# Minibinder design against the copper-sensing transcriptional repressor CsoR

Target sequence: MTEHEHLHAHDHPHGHTHTHQSHEAIIKRLKRADGHLRSIITMIEEGRECVDIAQQLHAVEKAVCQAKRTLIQDHIDHCLEDTVAALSNGDRSSLEEFKQITKYL

Starting binder: NFHYRYRRRKVELYILMEAPIDRLRAAVRRLDGSSPGGEAAALKELRELNAEYNALRARRRAVLAAAGVDEDDDDDDEDEAEVLRRRLRRR

Predicted structure:
Amino acid sequence: MTEHEHLHAHDHPHGHTHTHQSHEAIIKRLKRADGHLRSIITMIEEGRECVDIAQQLHAVEKAVCQAKRTLIQDHIDHCLEDTVAALSNGDRSSLEEFKQITKYL
Amino acid sequence: NFHYRYRRRKVELYILMEAPIDRLRAAVRRLDGSSPGGEAAALKELRELNAEYNALRARRRAVLAAAGVDEDDDDDDEDEAEVLRRRLRRR
């Protein structure tokens, strides 16, 4: 088996371990998008066609949106049940915090 | 033909995840707009949709792991999904 930072043998209870694995995937995607943005800056400096630049910017936008989606879906996975339980016990502060984060999905 | 069949299954699973993702977004919007009387129902719906999404994601991860492919190599999936959606509509 090749080395992977997210090897399944290191999984822990759902809370923190899933959050850290999702963060690694998010960072990897954002690093690719960062490199892609640097290339787009070069394309603009070289005077490449606007349609080509726009297509590349669109790809980066999608990659960033997907990273955001992963972050927020991971939050839902790890916090939804605690939010439901807190609300059942009359604690609305967890629900309001949950709404503030998930509204960006 | 292993590479072609694998790539097609990867894209098909990506397409299957689109509807659950859209429903999750809609459920989050409904939760945000809920009065206190409707919040429990909105959370129940969100719980159900999140479970559906995670089941599909787990299936996709298993296919990718069997092929030794990283889940994060999906940058082209949306473009490939559009090609496949076109083909499926034409039949």

All structures and binding outcomes here come from computation, not experiment.

## 1. V28A + D32N + A40L

V28A + D32N + A40L seemed to enhance predicted affinity and became the best design so far. On binder helix 1, Asp32 had only grazed the target's Lys99, whereas Asn32 hydrogen-bonded to that residue's backbone and to Thr102. Ala28 still touched Thr102. On helix 2, Leu40 reached the target's Leu87 and Ser88, which alanine had not. Both the polar and the nonpolar gains plausibly helped.

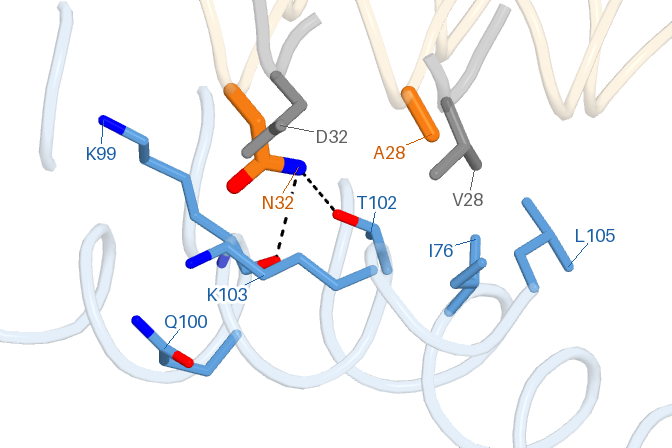
D32N and V28A near the target's Lys99, Thr102 and Lys103, with old side chains gray, new ones orange and target residues blue. Each close-up shows one of several predicted models, with close polar atoms joined by dashes; the text follows the consensus of the predictions, so the two can differ.

## 2. L24S + P36Y + L43I

Checked in silico, L24S + P36Y + L43I looked like a downgrade. The binder's Leu43 had rested against the target's Leu80, Thr83, Val84 and Phe98; isoleucine, which branches nearer the backbone, only brushed them. Ser24 largely released the target's Leu105. Tyr36 gained contact with the target's Arg92, apparently too little compensation.

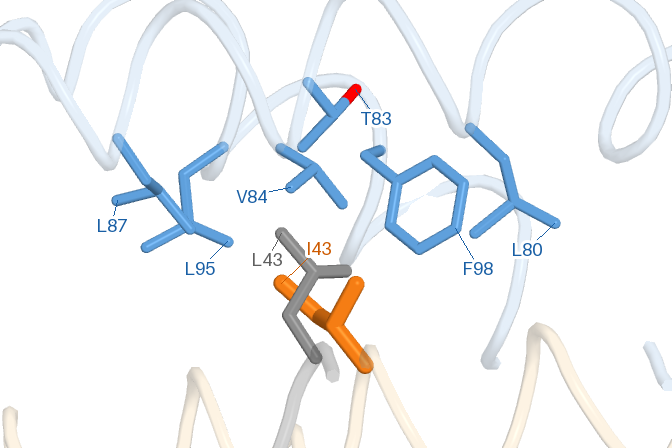
L43I beside the target's Leu80, Thr83, Val84 and Phe98.

## 3. R25Q + L46S + Y53D

Predicted binding, given R25Q + L46S + Y53D, dropped sharply. No reliable pose emerged. The binder's Arg25, Leu46 and Tyr53 had lain against the target's Leu105, Phe98 and Gln73, respectively, so shortening all three may have removed too much packing surface.

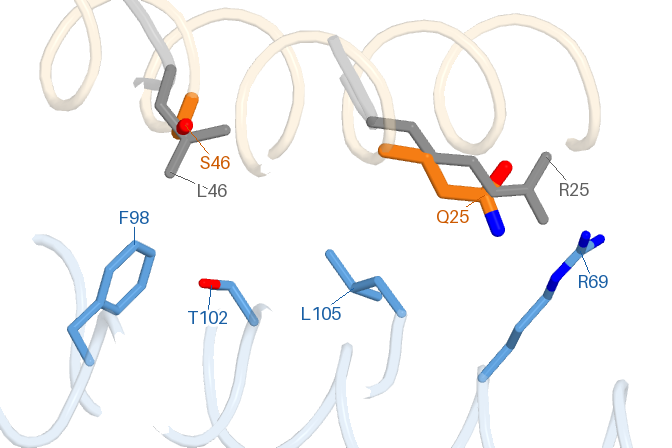
R25Q and L46S with the target's Arg69, Phe98 and Leu105.

## 4. R25Y + E39Q + D79F

According to the structural model, R25Y + E39Q + D79F decreased binding. The binder's Glu39 had formed salt bridges with the target's Arg92 and Lys99; neutral glutamine managed only a hydrogen bond to Arg92. Phe79, on helix 3, forfeited a salt bridge to the target's Lys62. Tyr25 lay against the target's Arg69 and Leu105, but the lost charge pairs probably mattered more.

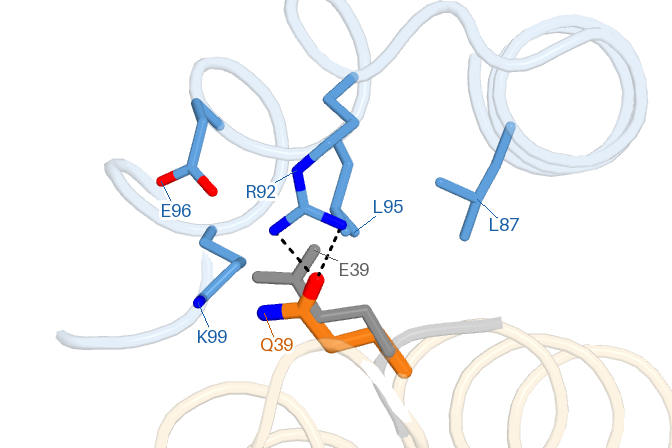
E39Q near the target's Arg92, Leu95 and Lys99.

## 5. R25Y + L46Y + N50L

R25Y + L46Y + N50L seemed to diminish predicted affinity. At binder position 46, tyrosine traded leucine's contact with the target's Phe98 for Ile76 and Leu80. Leu50 sat against the target's Asp77 without asparagine's hydrogen bond, a poor match for a carboxylate. Tyr25 hydrogen-bonded to the target's Gln73, but Arg25's bond to the Leu105 backbone was gone.

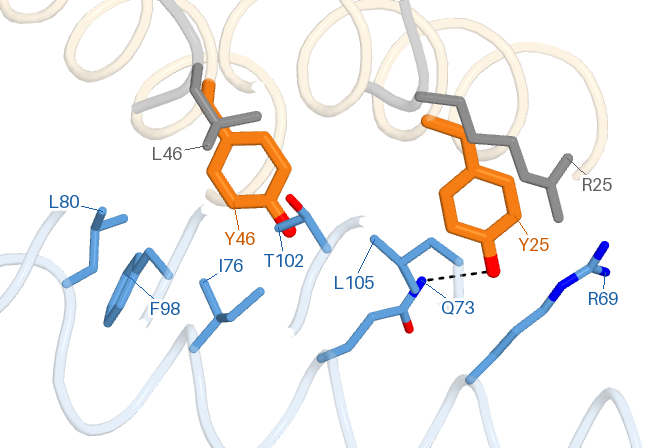
R25Y and L46Y among the target's Arg69, Gln73, Ile76, Leu80 and Phe98.

## 6. I21K + D72N + D74A

In silico, I21K + D72N + D74A looked like an upgrade, and it became the best design so far. In the binder's acidic loop, Asn72 kept a backbone hydrogen bond to the target's Arg29 and added contact with Ala25. Ala74 made another backbone bond to Arg29, where aspartate had held no lasting contact. Thinning the loop's crowded negative charge may have helped it settle, even though Lys21 placed a like charge near the target's Arg69.

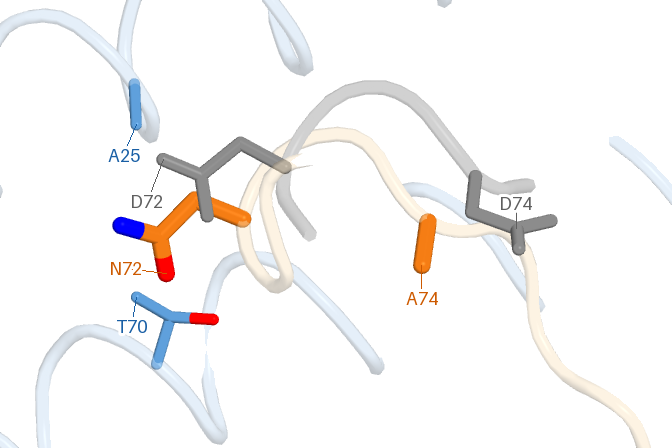
D72N and D74A with the target's Ala25 and Thr70.

## 7. N32F + E39K + D76S

With N32F + E39K + D76S, computed binding fell steeply. Phe32 still touched the target's Lys99 and Lys103 but could not reproduce asparagine's hydrogen bonds. Lys39 replaced two salt bridges with a positive charge beside the target's Lys99, a likely source of repulsion. Ser76 lost only a marginal contact with the target's Lys62.

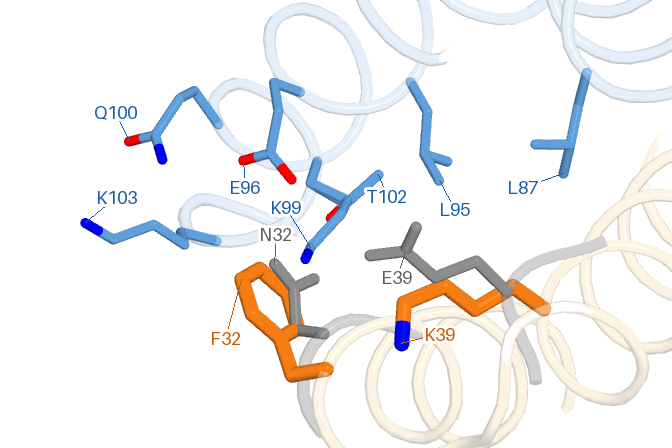
N32F and E39K near the target's Leu95, Lys99, Thr102 and Lys103.

## 8. V11G + P20I + R87L

The model indicated that V11G + P20I + R87L increased binding, making this mutant the best design so far. None of these binder positions held the target before or after, so their contacts do not explain the gain. Elsewhere, the binder's Tyr14 gained a hydrogen bond to the target's Lys62, and Ala28 regained Thr102. Replacing proline in helix 1 may have acted indirectly.

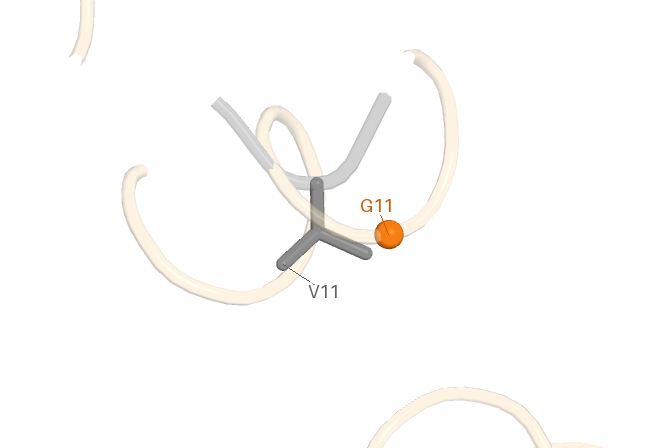
V11G, with no target residue close enough to be drawn.

## 9. L31P + N54Q + D76V

L31P + N54Q + D76V seemed to diminish predicted affinity greatly, leaving no trustworthy pose. The binder's Leu31 had nestled against the target's Phe98 and Lys99, and proline could have disrupted helix 1 there. Asn54 and Asp76 had hydrogen-bonded to the target's Asp77 and Gln66; glutamine has a different reach, and valine lacks a polar side chain.

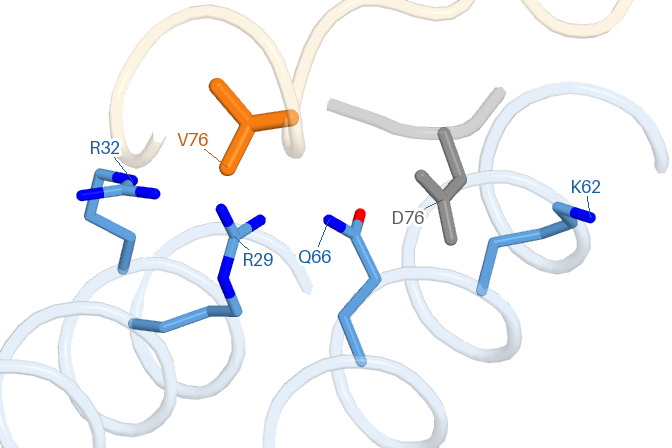
D76V laid onto the earlier design's pose, near the target's Lys62 and Gln66.

## 10. L40S + R47V + D77V

Evaluated in silico, L40S + R47V + D77V looked like a step down. The binder's Arg47 had stretched across the target's Leu80 and Val84 while forming a salt bridge with Glu81; valine reached only Leu80. Ser40 barely met the target's Leu87, and Val77 kept Lys62 but lost Ala59. The shorter side chains probably left helix 2 less well anchored.

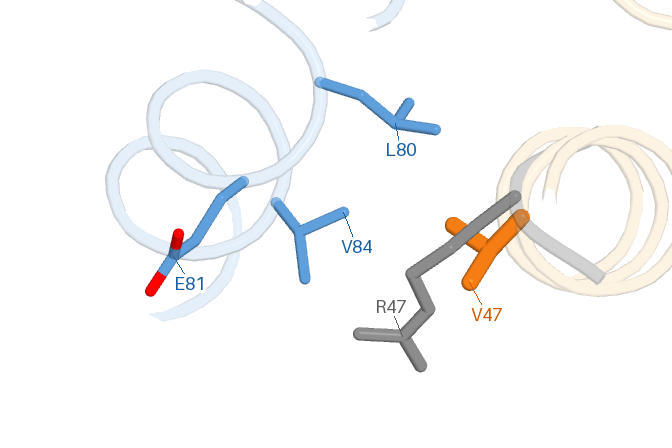
R47V beside the target's Leu80, Glu81 and Val84.

## 11. R25P + E71M + N72R

Expected binding, given R25P + E71M + N72R, dropped heavily. Pro25 still touched the target's Leu105 but may have strained helix 1. In the binder's loop, Met71 and Arg72 made no steady contacts, and the backbone bonds from positions 72 and 74 to the target's Arg29 vanished. Arginine likely suited this basic patch poorly.

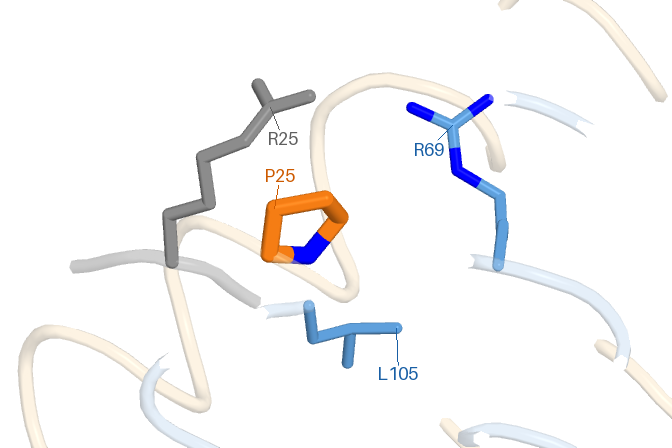
R25P with the target's Arg69 and Leu105.

## 12. K44P + Y53H + D76P

According to the model, K44P + Y53H + D76P greatly decreased binding. The binder shifted: Pro44 lost lysine's contact with the target's Val84, His53 moved off Arg69 toward Ile76 and Asp77, and Pro76 left Gln66 for Arg69, Thr70 and Gln73. Two helical prolines, unable to donate backbone hydrogen bonds, may have distorted the scaffold.

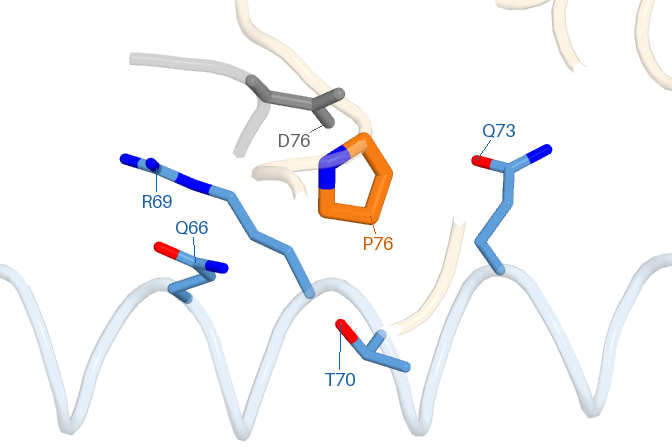
D76P near the target's Gln66, Arg69, Thr70 and Gln73, with the old binder laid onto the new pose.

## 13. R25E + Y53L + D77G

R25E + Y53L + D77G appeared to weaken predicted affinity severely. Glu25 turned a like-charge pairing with the target's Arg69 into a salt bridge. However, Leu53 lost tyrosine's packing against Arg69 and most of Gln73, while Gly77 released the target's Ala59 and Lys62. One attractive charge pair apparently could not offset those losses.

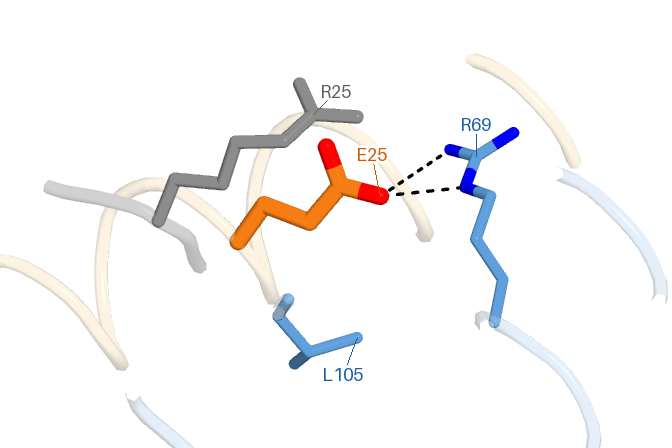
R25E beside the target's Arg69 and Leu105.

## 14. K21W + L31Q + N72Q

In silico, K21W + L31Q + N72Q looked like a major downgrade. The pose changed, with Trp21 lying against the target's Ile76, Phe98 and Thr102 instead of Arg69. Polar Gln31 lost leucine's hold on Phe98 and Lys99, and Gln72 lost the backbone bond to the target's Arg29. The bulky tryptophan may have gained its contacts by displacing others.

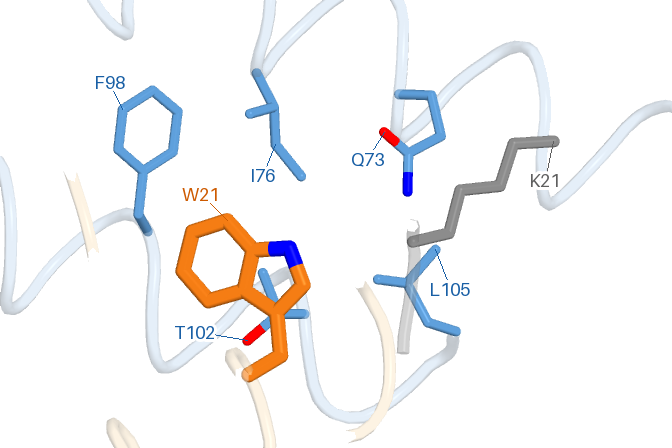
K21W near the target's Ile76, Phe98 and Thr102, with the old binder laid onto the new pose.

## 15. E39I + L43K + L46E

Modelled binding under E39I + L43K + L46E plunged, and no dependable pose was found. Isoleucine could not supply Glu39's salt bridges. The binder's Leu43 and Leu46 had both met the target's Phe98, so the replacements would have pressed charges against a nonpolar patch, probably at a high cost in lost hydration.

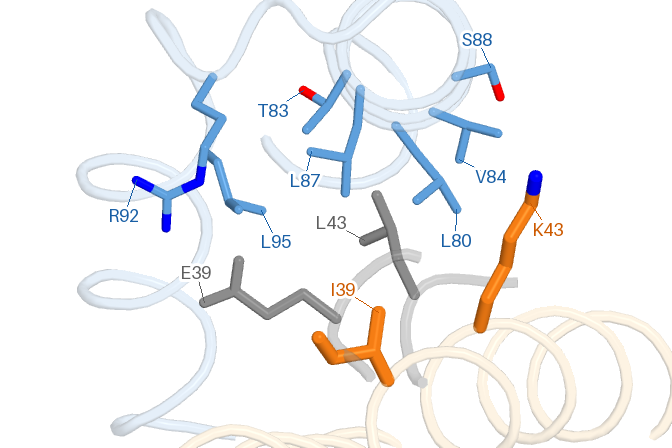
L43K and E39I laid onto the earlier design's pose, near the target's Leu80, Val84, Arg92 and Leu95.

## 16. L43M + K44Q + N54E

The structural model suggested that L43M + K44Q + N54E decreased binding substantially. Met43 reached the target's Leu87 and Leu95 but left Leu80, and Gln44 lost Val84. Glu54 replaced a hydrogen bond to the target's Asp77 with opposing negative charges, a plausible penalty, although the mutations were not tested separately.

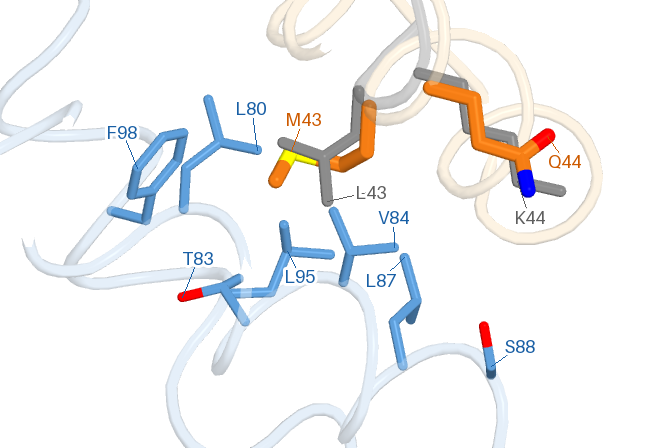
L43M and K44Q among the target's Leu80, Val84, Leu87 and Phe98.

## What the predictions favor

Mutant 8, which also carried the mutations of mutants 1 and 6, was the best overall. Its predicted binding far exceeded the starting design's, and its interface was modelled with confidence.

Final binder: NFHYRYRRRKGELYILMEAIKDRLRAAARRLNGSSPGGELAALKELRELNAEYNALRARRRAVLAAAGVDENDADDDEDEAEVLRRLLRRR

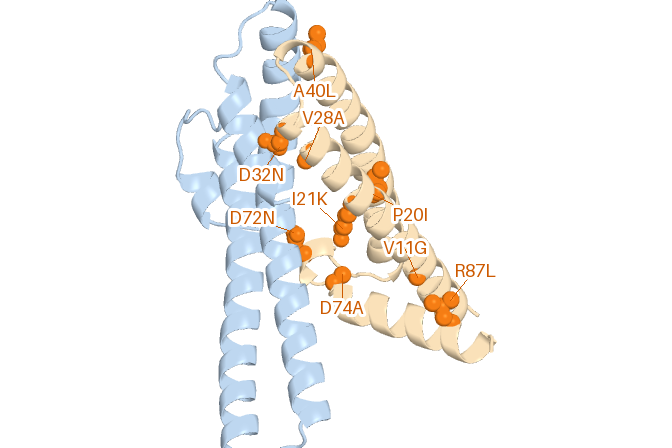
The final complex, with the target pale blue, the binder pale orange and side chains that differ from the start as orange spheres.

Because mutations always came in threes, individual preferences remain inferences. The predictions favored leucines at binder positions 31, 40, 43 and 46, covering the target's Leu80, Val84, Leu87 and Phe98. Around that core, they favored Asn32 for the target's Lys99 and Thr102, Glu39 for Arg92 and Lys99, Arg47 for Glu81, neutral Asn50 and Asn54 for Asp77, and aromatic Tyr53 against Arg69 and Gln73. Every mutant replacing the binder's Arg25 fared worse, despite its charge near Arg69.

In the binder's loop, the favored arrangement paired Asp73 and Asp75 with the target's Lys28, Arg29 and Arg32, while neutral Asn72 and Ala74 made backbone bonds. The binder's Asp76 and Glu80 extended the interface to the target's Gln66 and Lys62.

The predictions argued against new prolines in the helices, polar or charged replacements for the core leucines, shortening the large packing residues, and like charges at binder positions 39 and 54.